# Substitutions in a minibinder against a Nudix hydrolase domain

The target is a Nudix hydrolase domain-containing protein from the Parcubacteria group.

Target sequence: MKYEYLKFKNDMKKTKKTIGLIIIFKDKEKCFTAALQMRGGFNTEKNKPETYKNASQLTVHGGINKKENEIEALLRETKEELGAKFAKIIELNKNKLIEVNRIKNDKISVVNFGLILTKIDLDKIKINKQTGGSLRLISKNEIRNIRELKPSEKTNGIADKNEIVMFSDDIEAVKLAFEKLTK

Starting binder: SRYEEWIDDQVADFVDKVLRVEGIAPSSRARLKRLLRAAVEDESRAADFLREVARLSGDPEWARLHE

Predicted structure:
């Protein structure tokens, strides 16, 4: 066990590299809309309740493995979370990805991408049932009403699943995605 | 933030392993998580975590890892 502490300590010193994706599409009423994920209640991979139940998060997010570049990580995470057909659509459109923002400090490196797709493209999404998650649609007009997560909501979740609640850095990424993609 | 959530998960997972392997009572989980979380943010606080694991496990070699 003591060797594993030394490994843990060294691993926690390394900068964590991550990616995110925000998908925007036009609704049938021609409003720009983000297609994000909403957390489910149970994580079947870990066999325990999900933290921040009913919170909204980016369309895709995840870590970058040591031998991956940012796009390879994005495609792998998309396939795992949203299915192979949708991951193929992202791959076919990879030259249209834009960098929404990039955040780096001693502990974490985050790059968030944005992409405009059609509603037909979104019909290929197949959310991984192991997370119990769902798709959350947020119109451009609704981004002003997004509330920041509270620490108490980690175990209790978001009581009103219709309320749009996110981590503050995810809120900023979504706002920037709308600004950059819908001008 | 996603980083804060990731740290909390890594800390919780490691503490759960320590409790299981060292035979430490589950009632100590919250205190060990708080101490390890502080050690992650400030290396000078690692001794607090290690001394508490040594005390709870009865294995003084834990406290010597910071040295």
């Amino acid at each position: 066990m003591k060797y594993e502490y030394l490994k843990f300590k060294n691993d926690m010193k390394k900068t964590k590299k991550t990616i995110g994706l925000i998908i925007i599409f036009k609704d049938k009423e021609k409003c720009f809309t983000a297609a994000l994920q909403m957390r489910g209640g149970f994580n079947t991979e870990k066999n325990k309740p999900e933290t921040y139940k009913n919170a909204s998060q980016l369309t895709v997010h995840g870590g970058i493995n040591k031998k991956e570049n940012e796009i390879e990580a994005l495609l792998r995470e998309t396939k795992e979370e949203l299915g192979a057909k949708f991951a193929k659509i992202i791959e076919l459109n990879k030259n249209k990805l834009i960098e929404v923002n990039r955040i780096k400090n001693d502990k974490i490196s985050v790059v968030n991408f944005g992409l405009i797709l059609t509603k037909i493209d979104l019909d290929k999404i197949k959310i991984n049932k192991q997370t119990g998650g769902s798709l959350r649609l947020i119109s451009k007009n609704e981004i002003r009403n997004i509330r920041e997560l509270k620490p108490s909501e980690k175990t209790n979740g978001i009581a009103d699943k219709n309320e749009i609640v996110m981590f503050s850095d995810d809120i900023e990424a979504v706002k920037l995605a709308f600004e950059k993609l819908t001008k | 933030s996603r980083y804060e959530e990731w740290i909390d998960d890594q800390v919780a997972d490691f503490v759960d392993k320590v409790l299981r392997v060292e035979g430490i009572a589950p009632s100590s989980r919250a205190r060990l998580k708080r101490l390890l979380r502080a050690a992650v943010e400030d290396e000078s606080r690692a001794a607090d975590f290690l001394r508490e694991v040594a005390r709870l496990s009865g294995d003084p070699e834990w406290a010597r890892l910071h040295e």

Every structure and binding outcome here comes from computation, with no experimental measurement behind it.

## Binder helices 4 and 1

Does L65N improve the binder's affinity for the target?

No, predicted affinity is about steady. In helix 4, L65 rests against target K2 and Y5, whereas the polar asparagine only grazes target M1. Other contacts rearrange, with binder V18 reaching target E4, and the leucine appears dispensable. The starting design remains the template, meaning the best design so far, on which each candidate is built.

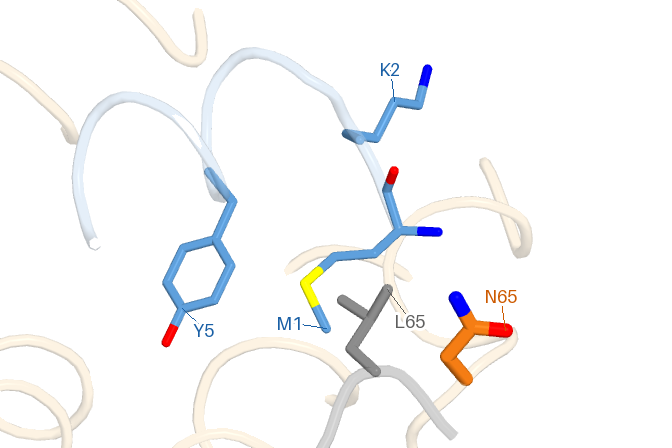
L65N beside target M1, K2 and Y5, with the old side chain in gray, the new one in orange and target residues in blue. Throughout, dashed lines are the polar contacts of just the one model drawn; the text goes by what most predictions agree on, which may be fewer bonds.

Which binds more tightly, the template or a candidate with E5A, Q10K and E22D?

The template does, by prediction. All three substitutions lie in helix 1. Alanine gives up E5's salt bridge to target R39 and hydrogen bond to target T51. K10 touches target M12 as Q10 does, and D22 loses a faint contact with target M1. Emptying position 5 is a plausible cause, though it is not tested alone.

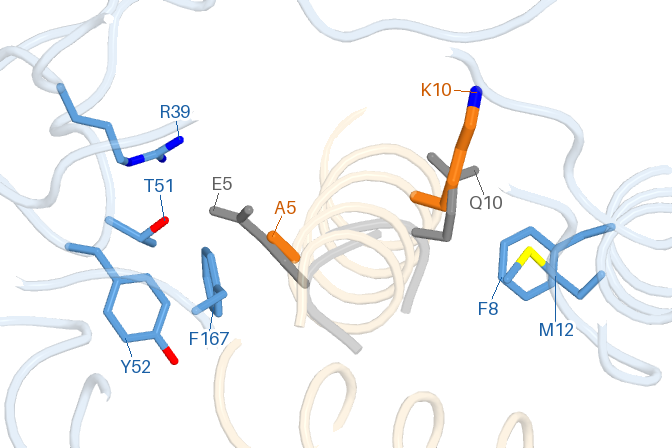
E5A and Q10K with target F8, M12, R39 and T51.

Is binding increased, decreased or unchanged by E5Y?

Predicted binding is increased. Tyrosine also gives up the glutamate's polar bonds, but it settles against target R39, Y52, H61 and F167. Nearby, binder R2 gains contact with target I108 and a backbone hydrogen bond to target D169. This largely aromatic patch seems to reward a broad ring more than a complementary charge. E5Y enters the template.

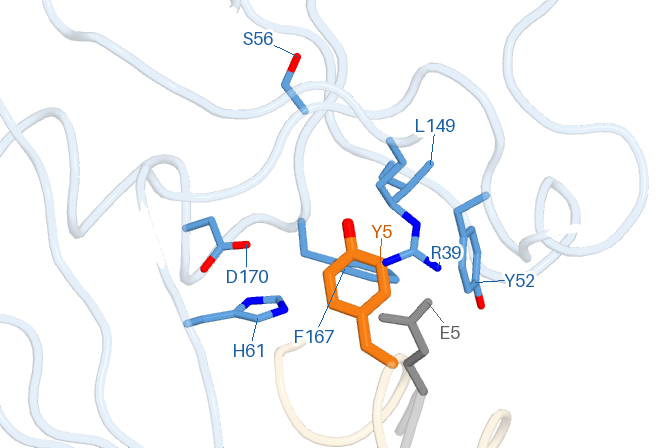
E5Y among target R39, Y52, H61 and F167.

Do E4D, W6Y and V21N together affect how the binder binds?

They seem to: modelled binding improves. The shorter D4 keeps E4's contact with target F167 and adds target P151. Y6 lies against target M12 and K16 as the tryptophan does, and N21, farther along helix 1, retains valine's contact with target M1. Binder Y5 also reaches target Q57. The fit may be closer around positions 4 and 5, but no single substitution can be credited. All three are carried forward.

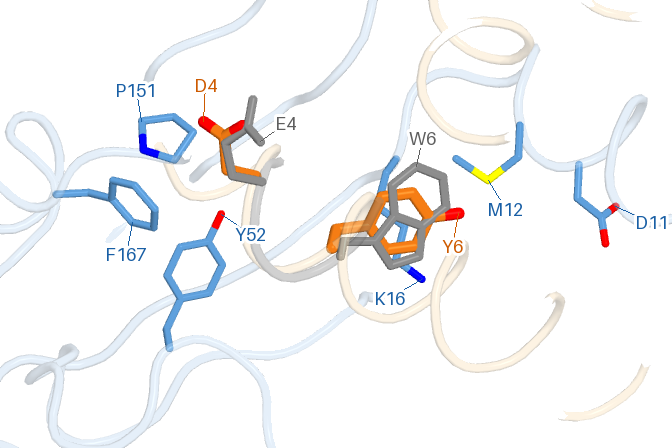
W6Y and E4D with target M12, K16, P151 and F167.

Would S1M, Y3N and D13Q help or hurt the interaction?

They are predicted to hurt badly, and the candidate has no reliable bound arrangement. In the template, S1 only brushes target F167 and D169, Y3 leans on target K107 and I108, and D13 forms salt bridges with target K46 and K48. Removing both a ring and a charge may cost helix 1 two anchors, although their shares cannot be separated.

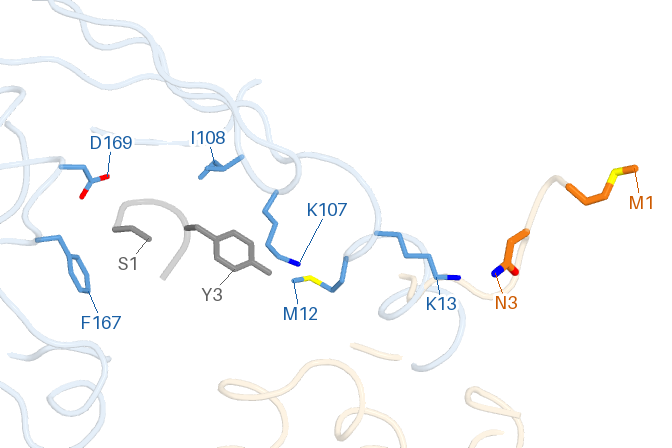
S1M and Y3N laid onto the template's pose, near target K107, I108, F167 and D169.

Could you tell me whether Y5E, K17L and A63L improve affinity?

No, computed affinity drops sharply. Glutamate at position 5 regains the salt bridge with target R39, hydrogen-bonds to H61 and still touches F167, but it loses Y52 and Q57 and sits near the target's negative D170. L17 keeps lysine's contact with target M1 and adds target E4, while position 63 makes no lasting contact either way. Loss of the ring is the likeliest cause, given the earlier gain from E5Y.

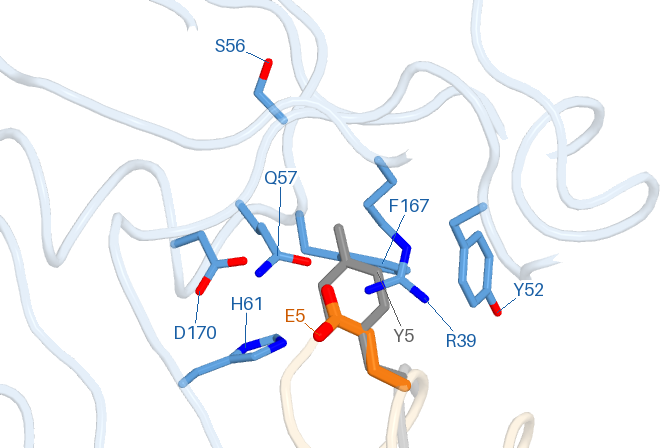
Y5E with target R39, Y52, H61, F167 and D170.

## The target's N-terminal helix and the strand after it

Between the template and a candidate with Q10A, E61D and L65M, which binds more tightly?

The candidate is predicted to. A10 still touches target M12 and D61 still touches target K2, despite their shorter side chains. M65 keeps leucine's contacts with target K2 and Y5 and extends to L6. The longer, flexible methionine may cover this helix better, but the gain belongs to the trio, which joins the template.

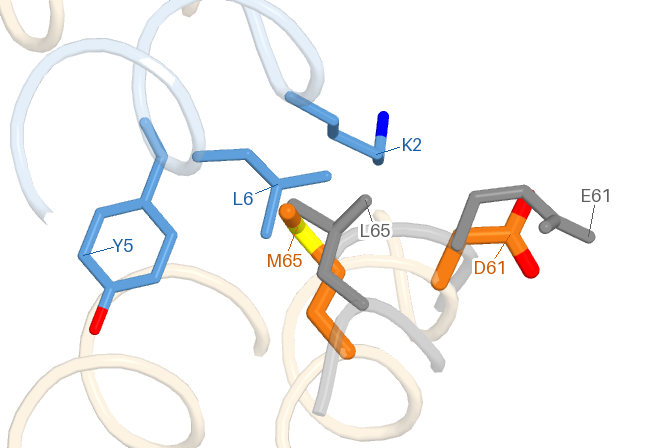
L65M and E61D beside target K2, Y5 and L6.

How would you classify the effect of I7W, D13Y and M65V on binding?

Predicted binding is greatly decreased, and the binder cannot be placed with confidence. In the template, I7 touches target M12, D13 pairs with target K46 and K48, and M65 lies along the target's N-terminal helix. Tryptophan may be too bulky, tyrosine lacks the charge, and valine has less reach. Both candidates that replace D13 lack a dependable pose, which suggests a role for its salt bridges without isolating it.

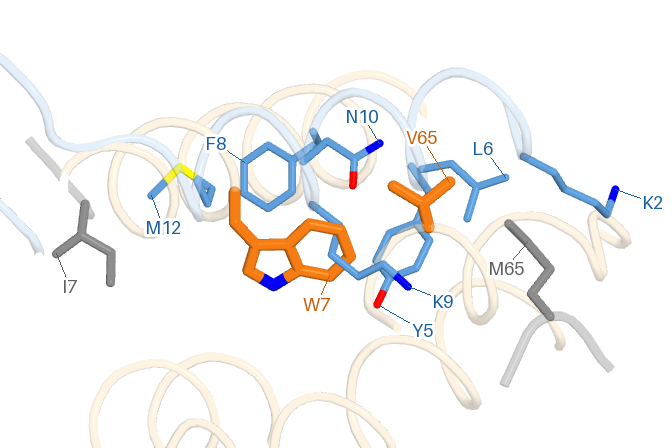
M65V and I7W laid onto the template's pose, near target K2, Y5, L6 and M12.

Does Y6R make a difference to binding?

It seems to: predicted binding weakens greatly. Arginine keeps tyrosine's contact with target K16 but loses target M12, and it brings a positive charge close to that lysine. Binder R2 also loses its hydrogen bonds to target N112 and the I19 backbone, along with its contact with I108. Charge repulsion and a disturbed R2 probably outweigh a new salt bridge between binder D9 and target K154.

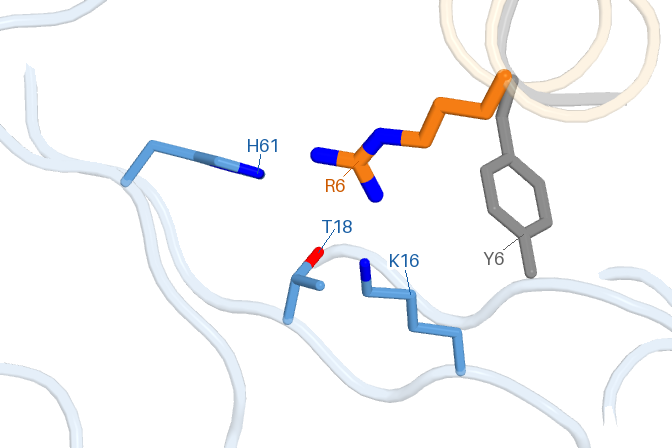
Y6R near target K16, T18 and H61, with the template laid onto the candidate's pose.

Would Y6I help or hurt?

Neither, really, in the prediction. Isoleucine stays against target K16 and trades target M12 for T18. Binder I7 also loses target M12, while binder D9 gains a salt bridge with target R39. Position 6 therefore seems not to need a ring, provided its side chain is uncharged and offers hydrophobic surface. The template keeps Y6.

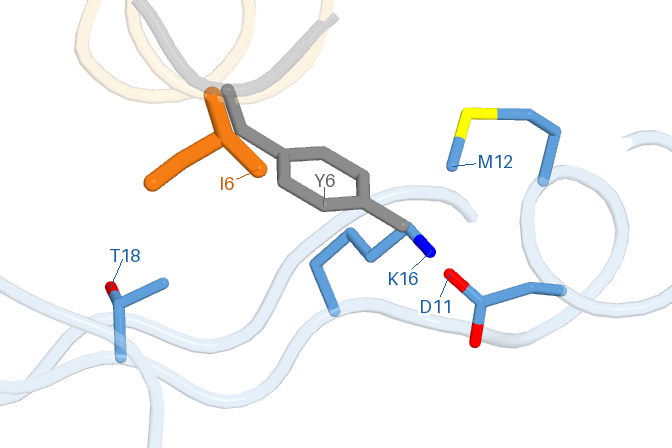
Y6I with target D11, M12, K16 and T18.

## Binder helix 1 against the target's loops

Does D8F improve affinity for the target?

No, modelled affinity falls steeply. D8 both touches and hydrogen-bonds to target Y52, whereas phenylalanine cannot make that bond and lies against target T51 instead. The binder shifts, so its F14 and W62 lose target M1 and its D61 loses target K2. A small polar side chain here may help set the position of the whole binder.

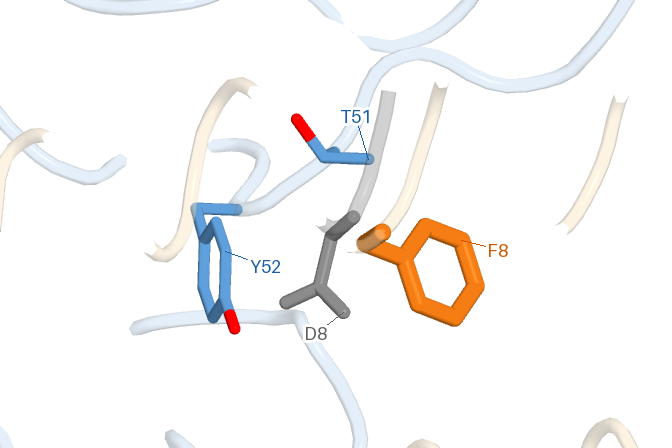
D8F beside target T51 and Y52.

Which holds the target more tightly, a candidate with D4W, Y5N and N21I, or the template?

The template, by a wide predicted margin. W4 touches target P151 and F167 as D4 does, but N5 keeps only target Y52 from the patch that tyrosine covers, and I21 loses target M1. Binder R2 also loses target I108, V110 and its backbone hydrogen bond to D169. The smaller side chain at position 5 is a likely contributor, though the other substitutions may add to the damage.

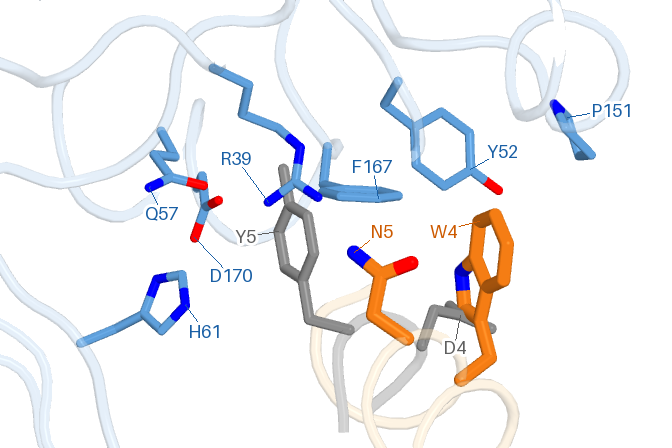
Y5N and D4W among target R39, Y52, H61, P151 and F167.

Does Y5N alone leave binding increased, decreased or unchanged?

Computed binding is much decreased. Asparagine hydrogen-bonds to target H61 but gives up the ring's packing against target R39, Y52, Q57, H61 and F167. Binder D4 also loses target P151, and binder I7 loses target M12. This substitution is enough for a large loss by itself, so a polar bond apparently cannot replace the ring's broad contact.

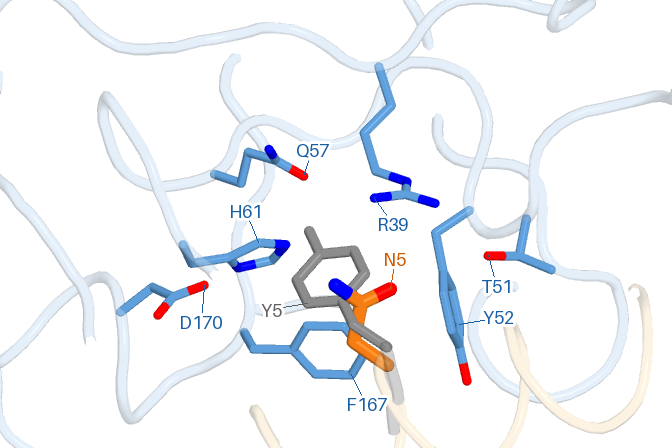
Y5N with target R39, Y52, Q57, H61 and F167.

Can you tell me whether D16P affects binding?

It appears to: predicted binding is far weaker, with no trustworthy placement on the target. In the template, D16 forms a salt bridge with target K48. Proline removes that charge and also lacks the backbone amide hydrogen that a helix uses for bonding, so it may distort helix 1. Either effect could be responsible.

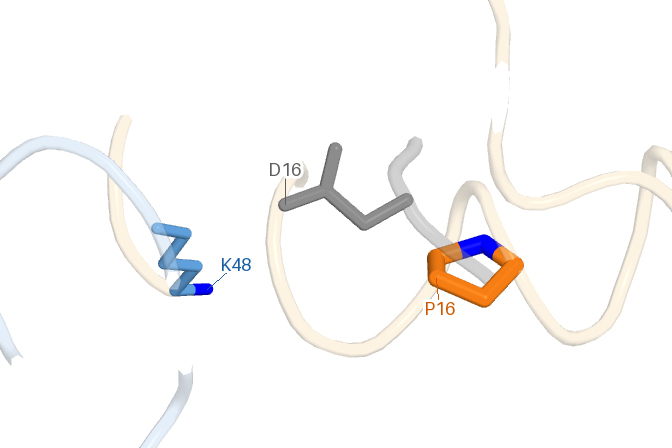
D16P laid onto the template's pose, beside target K48.

Would D4Y, Y5F and M65L help or hurt the interaction?

They are expected to hurt a great deal. Y4 keeps target P151 and F167, F5 keeps most of tyrosine's partners but loses target H61, and L65 no longer reaches target L6. Binder R2 loses the same contacts as in the D4W candidate, a loss not seen with Y5N alone. A bulky ring at position 4 may therefore unsettle R2, although the missing hydroxyl at position 5 and the change at 65 could also matter.

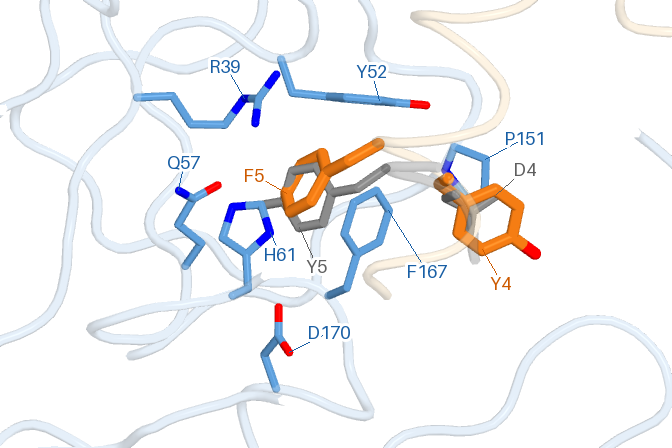
Y5F and D4Y among target R39, Y52, H61, P151 and F167.

## The whole interface

The best design carries E4D, E5Y, W6Y, Q10A, V21N, E61D and L65M. It is predicted to bind far better than the starting design, and its interface is modelled with confidence.

Final binder: SRYDYYIDDAVADFVDKVLRNEGIAPSSRARLKRLLRAAVEDESRAADFLREVARLSGDPDWARMHE

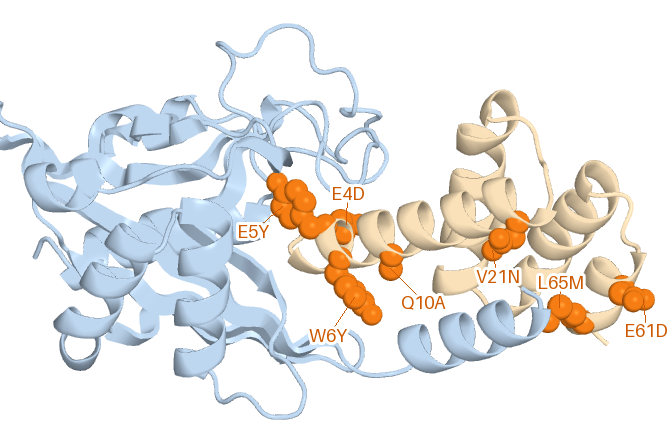
The final complex, with the target in pale blue, the binder in pale orange and side chains that differ from the start as orange spheres.

What does this target want from a binder?

The predictions favor an interface led by binder helix 1. The clearest preference is for tyrosine at position 5, against target R39, Y52, Q57, H61 and F167. Position 6 suits an uncharged side chain such as tyrosine or isoleucine, and position 8 suits an aspartate that hydrogen-bonds to target Y52. Binder D13 and D16 complement the target's K46 and K48 loop, though their charges are never tested in isolation. Binder R2 is never varied, but its bonds to target I19, N112, D169 and D170 look worth preserving.

Along the target's N-terminal helix, the modelled contact is mostly hydrophobic, through binder F14, L36, V40, F49, L50 and W62. Methionine at position 65 belongs to a favorable combination, although that position also tolerates asparagine.

The predictions disfavor a small or acidic side chain at binder position 5, arginine at 6 beside target K16, a bulky ring at 8 and proline at 16. Less certainly, they also argue against large aromatics at position 4 and against giving up binder Y3 or D13.